# Substitutions in a minibinder against an OmpW family protein

The target was an OmpW family protein from Gammaproteobacteria.

Target sequence: MRNFKPLFVGAALAGSLVASPLMAYEAGDFVARAGWARVSPNDSAENFEGVAGDVTVEDADSLGLTFTYMFTDNIGLGVLGSWPFTVDIKGDSGALAGAGKLGEAKALPPTVTLQYHFNTGTALQPYIGAGVNYTYFFDEDTDGAIGALNLNLEDSFGLVGEAGVDFDLGNDYLVSAQVWYMQMSTQAHVSGGVGNADVDVDPWVFMIGIGKKF

Starting binder: MKKKYKPTKLELKFIEFIFNLYEEIIKNQSKEPQKIASFVFLIMLEQFEENGFFDEELLKRAKKLKKKAKKIIQ

This is the structural model for those sequences.
Amino acid sequence: MRNFKPLFVGAALAGSLVASPLMAYEAGDFVARAGWARVSPNDSAENFEGVAGDVTVEDADSLGLTFTYMFTDNIGLGVLGSWPFTVDIKGDSGALAGAGKLGEAKALPPTVTLQYHFNTGTALQPYIGAGVNYTYFFDEDTDGAIGALNLNLEDSFGLVGEAGVDFDLGNDYLVSAQVWYMQMSTQAHVSGGVGNADVDVDPWVFMIGIGKKF
Amino acid sequence: MKKKYKPTKLELKFIEFIFNLYEEIIKNQSKEPQKIASFVFLIMLEQFEENGFFDEELLKRAKKLKKKAKKIIQ
Repeated sequence: MRNFKPLFVGAALAGSLVASPLMAYEAGDFVARAGWARVSPNDSAENFEGVAGDVTVEDADSLGLTFTYMFTDNIGLGVLGSWPFTVDIKGDSGALAGAGKLGEAKALPPTVTLQYHFNTGTALQPYIGAGVNYTYFFDEDTDGAIGALNLNLEDSFGLVGEAGVDFDLGNDYLVSAQVWYMQMSTQAHVSGGVGNADVDVDPWVFMIGIGKKF
Repeated sequence: MKKKYKPTKLELKFIEFIFNLYEEIIKNQSKEPQKIASFVFLIMLEQFEENGFFDEELLKRAKKLKKKAKKIIQ
């Protein structure tokens, strides 16, 4: 089953929240979280200059790692790292409709946010954030209809919105669910007279994990 | 079935760290926190297995931890 079900996690946590003792975050706190992350593109693309047709970018999963450092009791710095996501690129429309997988690339989307953490008086500790993402694309490879050609994707820089929730398990352990919406675009360069295409990826990124406060 | 992913040594060690952290959580927590952690852990196990993030050794360990997590949730 490939589905991530953040609503189930949220509903389960809400249903079990009984007058639990809690510790709000304090200045100097450091949190590390690890788990499963999914990049879900919300993509649109222009035609390649030499081809009338669009491409799309598929969902990808990887290992996620996030950190938060608290400057004050409410304001922190968030960092998202991950193992490389392997993303597939497929023909979507026009002359590329029905072409199937055209290639793949690896992506690293390091992300830095400024976070505001809410003190709820419970074990449930939500936060919001905003920041920037830099996405490094590498190991581009071609397949299928364009397998004899070369593919290159330009790196991306964009703004990010973030939301998340930590659930305090006691003894400085926690579980978490996190979501980002990232401005992310690239230009795909394909050889052999195919040319370039602009791709707006603009993904939702989800993470569910477990962690520890230090 | 998608093309089988082959995890790196570092990825496998990081998954092993997650397994160790989960065991630490269930060892040191009361019943309700154990259930919450186990629910989240089961979701992670399904995604890791479905996406090919386990070698043979981690798959065996994941099966054992899956049984333990399901028992805790009951």

All structures and binding outcomes here came from computation rather than experiment.

## The two helices and their margins

The first variant carried E24->M, replacing a helix 1 glutamate that only grazed target Y173. It showed poorer predicted binding than the starting design, which remained the current lead. The variant could not be placed reliably on the target, so I can only suggest that this peripheral site suited a polar side chain better than a greasy one.

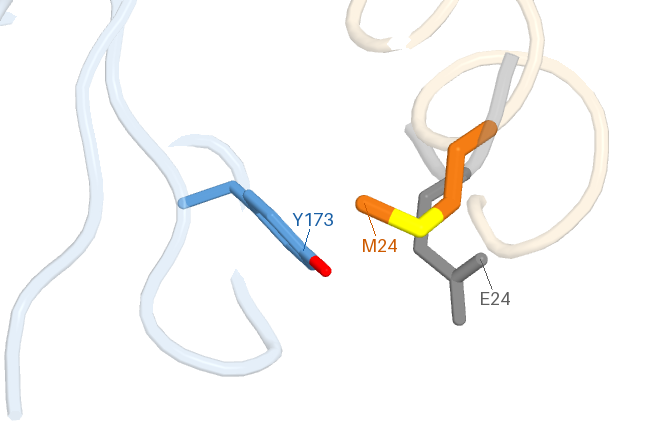
E24->M beside target Y173, with the old side chain gray, the new one orange and target residues blue. Each close-up shows one of several predicted models, with close polar atoms joined by dashes; a bond that most other predictions lack is treated as absent in the text.

Next came I18->Y with Q47->I. Binder I18, on helix 1, rested against target A34, while Q47, on helix 2, lay against target W36 and hydrogen-bonded to R38. The pair, compared with the current lead, was predicted to reduce affinity, and no dependable binding mode emerged. Tyrosine may have crowded the surface around A34, and isoleucine had no side-chain group to bond with R38, but this variant could not separate the two effects.

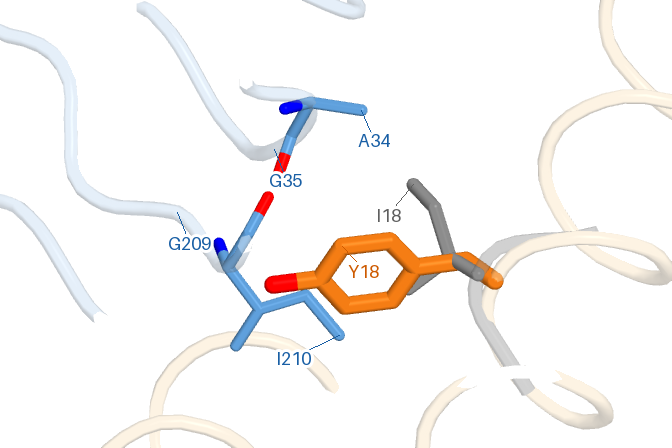
I18->Y superimposed on the earlier design's pose, near target A34, G35, G209 and I210.

Q47->I was then tried alone, again replacing the glutamine that met target W36 and R38. The binder bearing it underperformed the current lead in the predictions, and its placement was uncertain. This substitution was therefore enough to do harm, plausibly by leaving the arginine without its polar partner. The effect of I18->Y stayed unknown.

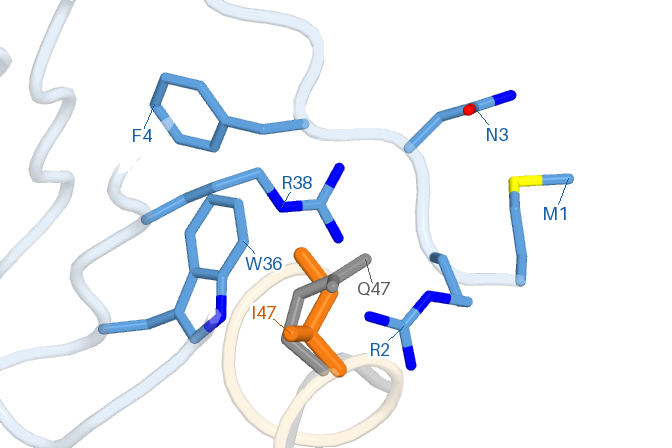
Q47->I overlaid on the earlier design's pose, with target W36, R38 and M1 through F4.

L12->E put a charge in place of a helix 1 leucine that had no persistent contact with the target. The variant showed essentially unchanged predicted binding and was not kept. The glutamate also stayed clear of the target, which probably explains the tolerance. Hydrogen bonds appeared from binder E11 to target W83 and from binder E24 to target Y173, without evident benefit.

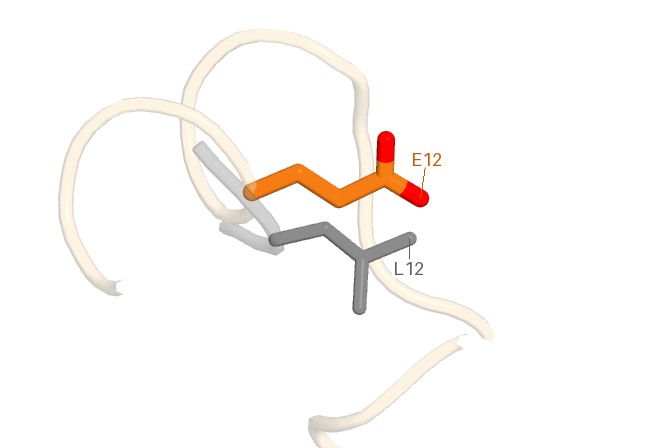
L12->E, with no target residue near enough to be drawn.

I43->K changed a helix 2 isoleucine that sat against target I208. Compared with the current lead, it was predicted to reduce affinity. No trustworthy arrangement of the complex was found. The likely cost was forcing a charged amine, which prefers water, toward a hydrocarbon surface that offered it no partner.

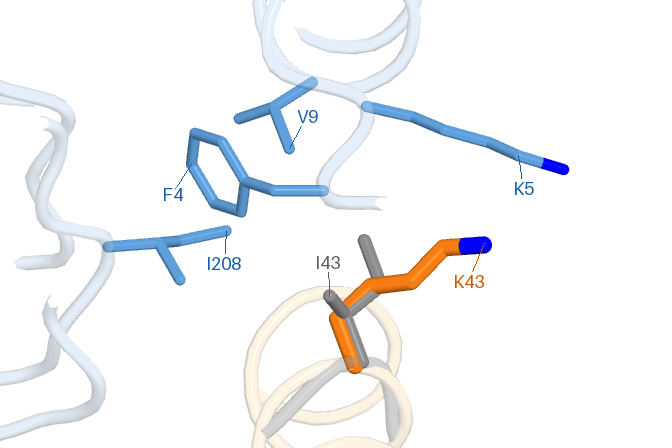
I43->K superimposed on the earlier design's pose, among target F4, K5, V9 and I208.

One turn back along helix 2, F39->L replaced a ring that made no consistent target contact. The binder bearing it was predicted to perform like the current lead, and F39 was retained. Leucine did not engage the target either, so a smaller hydrophobic residue seemed adequate in this background.

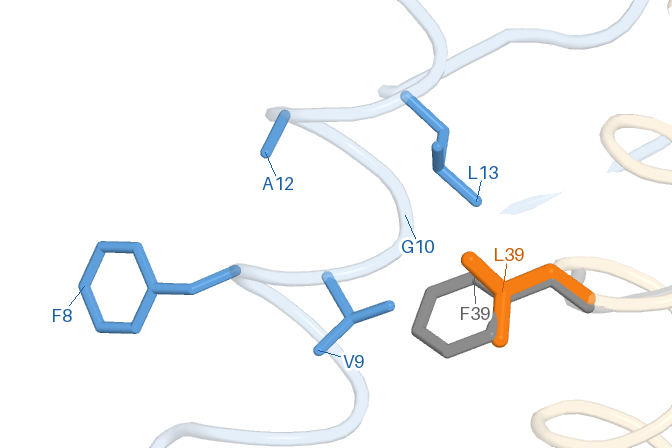
F39->L near target F8, V9, G10, A12 and L13.

## The two ends of helix 1

L10->Q and N28->K were made together. Binder L10 leaned on target W83, and at the opposite end N28 formed a backbone hydrogen bond with target N171. The variant showed far better predicted binding and became the current lead, carrying both substitutions forward. Q10 had no lasting target contact, K28 only brushed target N171 and Y173, and binder Q29 lost its hydrogen bond to the backbone of target L169. These contacts did not explain the gain, and neither substitution could be credited alone.

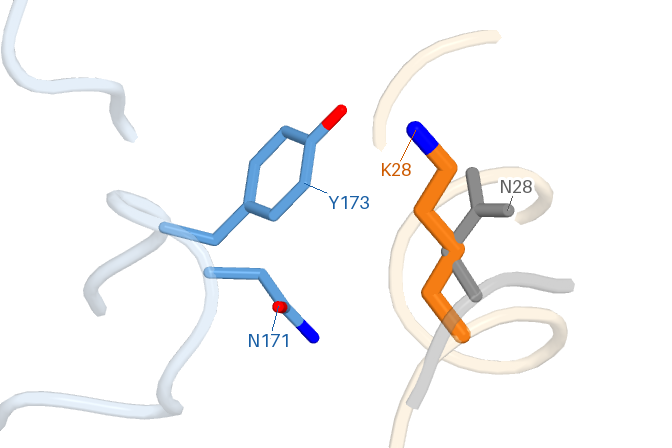
N28->K beside target N171 and Y173.

## Across the target's strands

Q47->F put an aromatic ring where glutamine had contacted target W36 and hydrogen-bonded to R38. Compared with the current lead, it was predicted to reduce affinity sharply, and the binder found no well-defined position. A ring next to tryptophan and arginine can look attractive, but phenylalanine, like isoleucine, could not accept the hydrogen bond, which may be why both fared badly.

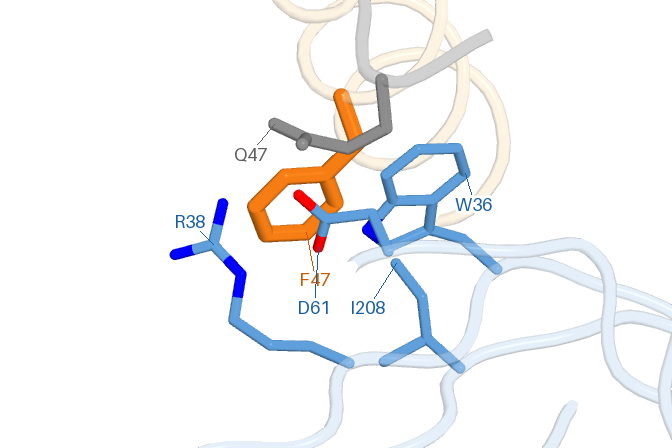
Q47->F among target W36, R38, D61 and I208.

Y22->V shrank a helix 1 tyrosine that had only glancing contact with target I210. The binder bearing it underperformed the current lead by a wide computed margin and could not be docked with confidence. So faint a contact hardly accounted for that loss. Perhaps the ring supported the binder's own fold, or the beta-branched valine sat poorly in this stretch of helix.

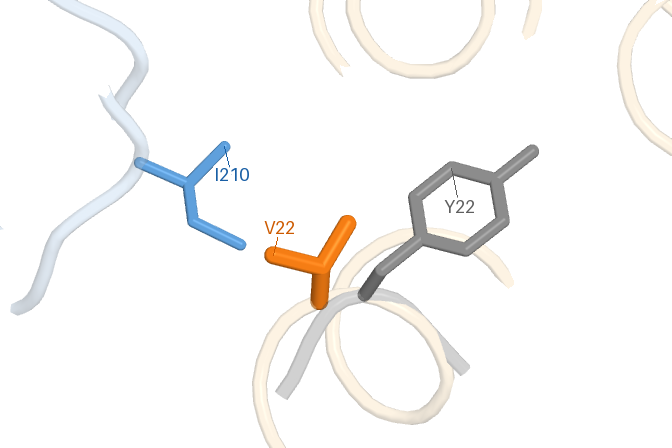
Y22->V overlaid on the earlier design's pose, next to target I210.

F14->M altered a helix 1 residue nestled among target A34, L63, L65 and W83. The variant showed much poorer predicted binding. Methionine still reached L63, L65 and W83, but not A34. Farther away, binder Q29 came off target L169, and binder Q47 lost its hydrogen bond to target R38. The flexible chain may have seated the binder less precisely than the rigid ring.

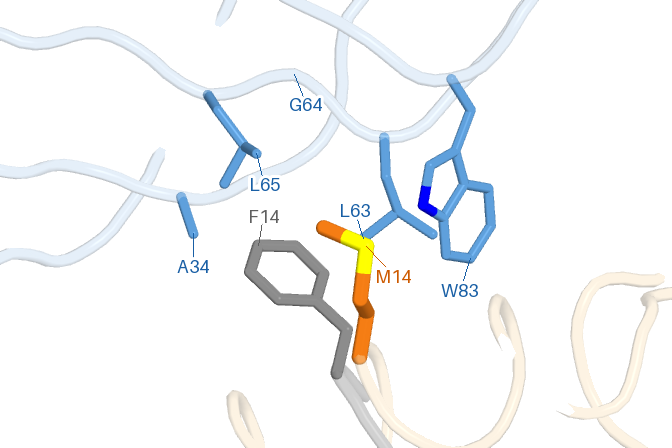
F14->M surrounded by target A34, L63, G64, L65 and W83.

## The target-facing side of helix 2

A37->V enlarged an alanine that scarcely reached target L169 and V175. Compared with the current lead, it was predicted to enhance affinity, and it was carried forward. Valine made full contact with both residues, although binder I25 no longer touched L169. The two added methyl groups probably filled spare room against this hydrophobic patch.

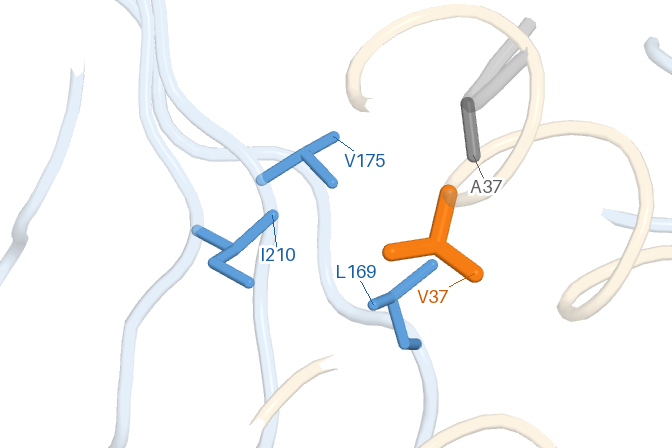
A37->V facing target L169, V175 and I210.

V40->Q and F48->H then made two helix 2 positions more polar. Binder V40 touched target V175, and F48 covered target G35, W36 and L63. The binder bearing both underperformed the current lead in the calculations. Q40 kept V175, added target I208 and hydrogen-bonded to the target backbone at S176 and G209, while binder M44 also gained contact with G209. H48 kept W36 and L63 but lost G35. The new bonds may not have repaid the cost of burying polar groups, though either substitution could have been responsible.

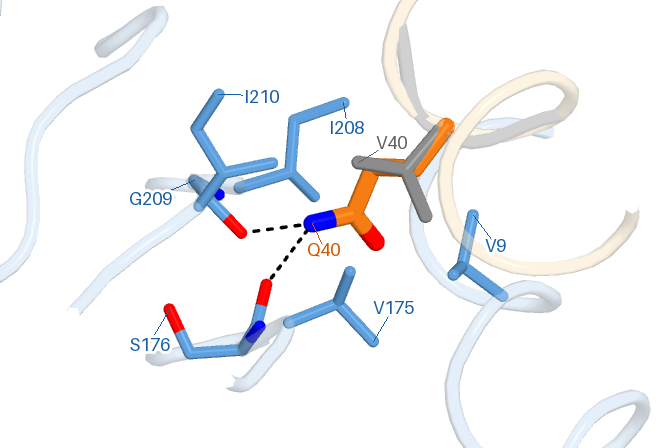
V40->Q with target V9, V175, S176, I208, G209 and I210.

## The L63 patch and the outlying helix 3

F14->I exchanged the ring lying on target A34, L63, L65 and W83 for a branched aliphatic side chain. The variant showed about the same predicted binding, so F14 stayed. Isoleucine held only L63 and L65. Binder E11 and I15 lost target L63, and binder M44 lost target I208, but binder Y5 settled against target W83, P84 and K106. That rearrangement may have compensated in a way not seen with methionine, which was tested on an earlier lead. Since both replacements lost A34, that contact alone could not explain the methionine result.

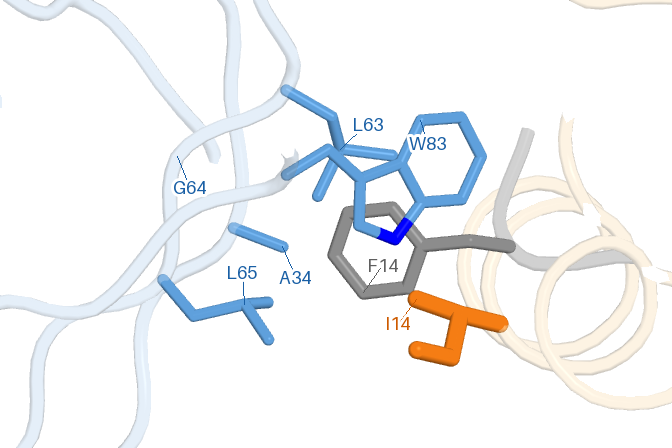
F14->I among target A34, L63, G64, L65 and W83.

K68->E reversed the charge of a helix 3 residue with no stable target contact. Compared with the current lead, it was predicted to reduce affinity greatly. The glutamate did not engage the target either, yet binder I25 lost target I210, and binder K28 lost the packing and hydrogen bond it by then had with target Y173. Altered electrostatics within the binder might have shifted helix 1, but the contacts gave no direct explanation.

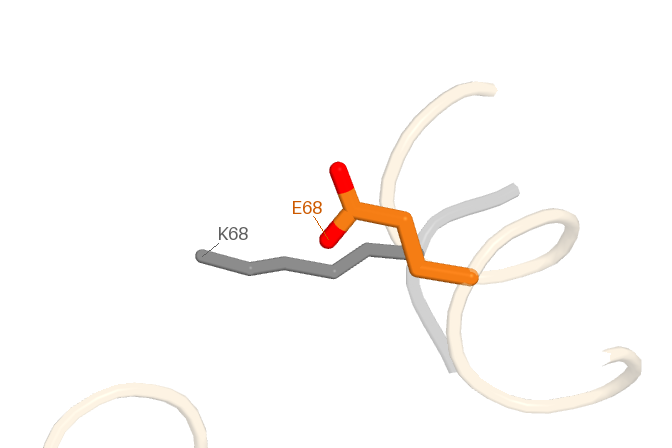
K68->E, with no target residue within drawing distance.

## The L169 and R38 sites

V37->D placed an acid where valine fitted against target L169 and V175. The binder bearing it fell far below the current lead in the predictions, with no reliable bound arrangement. A carboxylate would have had to shed water there without gaining a partner. Together with the gain from alanine to valine, this suggested a site that rewarded hydrophobic fit.

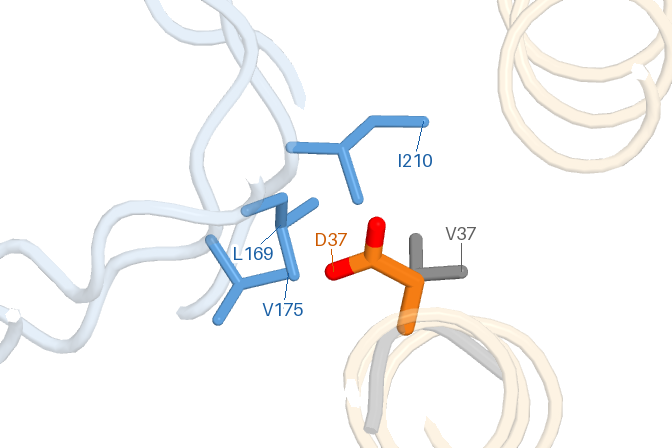
V37->D superimposed on the earlier design's pose, by target L169, V175 and I210.

P33->S and Q47->D changed both ends of helix 2, where P33 rested on target L169 and Q47 engaged target W36 and R38. The variant showed far poorer predicted binding, and its position on the target was unresolved. Aspartate could in principle have paired with R38, but may have been too short to reproduce glutamine's contacts. Serine, meanwhile, lacked proline's nonpolar ring and rigidity. The loss could not be assigned to one or the other.

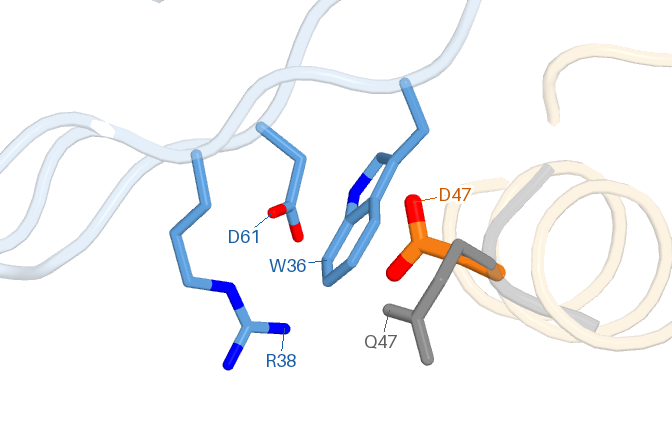
Q47->D near target W36, R38 and D61.

## Helix 1 beside I210 and W83

Y22->I replaced the tyrosine that skimmed target I210. Compared with the current lead, it was predicted to reduce affinity severely. Isoleucine actually packed better against I210, binder V40 gained target G209 and I210, and binder K3 formed a salt bridge with target E104. However, binder E11 and I15 lost target L63, and binder F14 lost target A34. With both valine and isoleucine faring so poorly, I suspect that tyrosine helped hold helix 1 in position.

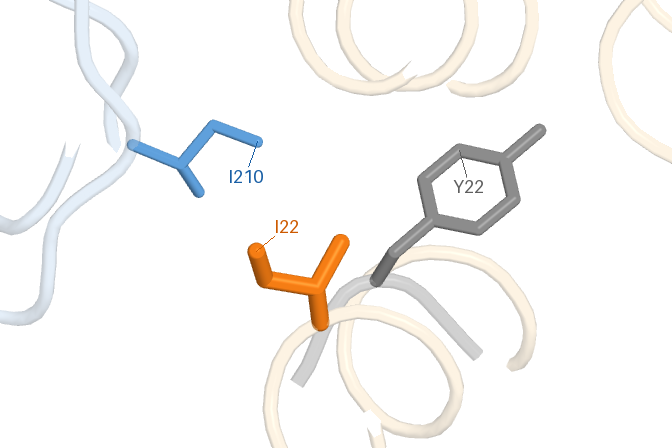
Y22->I next to target I210.

E11->M replaced a helix 1 glutamate lying against target L63 and W83. The binder bearing it far outperformed the current lead in the predictions and took its place. Methionine touched the same two residues, so the likely gain was a better chemical match, with an uncharged chain now covering leucine and tryptophan. Binder K2 also gained a salt bridge with target D61, while approaching the like-charged R38, and binder Y5 hydrogen-bonded to the backbone of target P84. Binder I25 lost target I210, and binder N51 lost its hydrogen bond to D61.

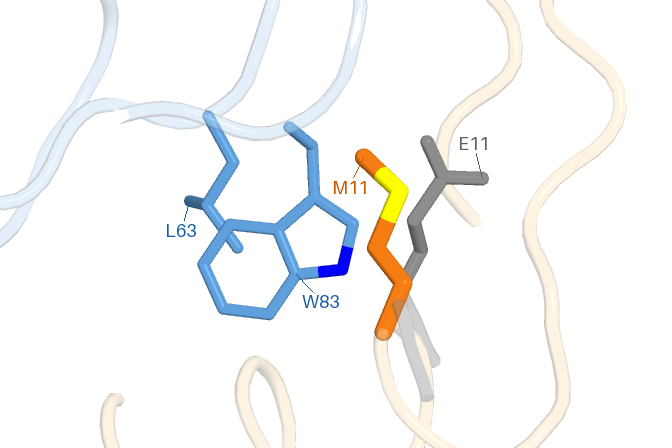
E11->M against target L63 and W83.

## The whole interface

The best design carried L10->Q, E11->M, N28->K and A37->V. It was predicted to bind far better than the start, and its interface was modelled with confidence.

Final binder: MKKKYKPTKQMLKFIEFIFNLYEEIIKKQSKEPQKIVSFVFLIMLEQFEENGFFDEELLKRAKKLKKKAKKIIQ

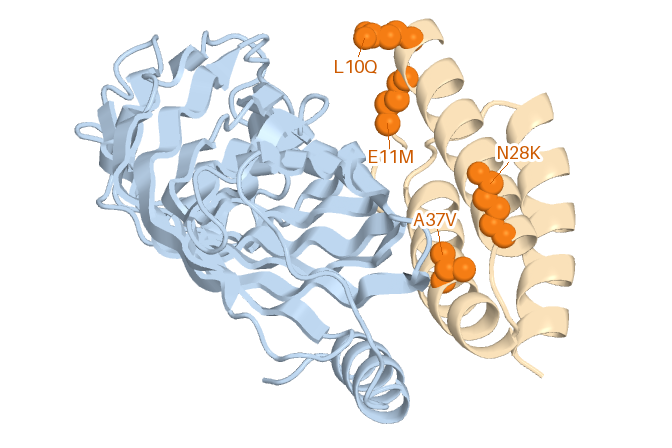
The final complex, with the target pale blue, the binder pale orange and side chains that differ from the start as orange spheres.

The predictions favored a broad hydrophobic face laid across the target's strands. Target L63 and W83 were best served by methionine at binder position 11 and phenylalanine at 14, where isoleucine was tolerated but methionine was not. Helix 2 did best with nonpolar side chains: V37 on target L169 and V175, and I43 on target I208. Binder I18, P33, V40 and F48 extended that face, though they were changed only in pairs.

Polar contacts bordered it. The predictions favored glutamine at binder position 47, where it met target W36 and R38, and glutamate over methionine at 24, which ended up hydrogen-bonded to target Y173, as did binder K28. Q10 and K28 were supported only as a pair.

They disfavored charges at binder positions 37 and 43, hydrophobic replacements for Q47, beta-branched replacements for Y22 and charge reversal at K68. Those last two positions had little or no target contact, so a lack of contact did not make a residue safe to change.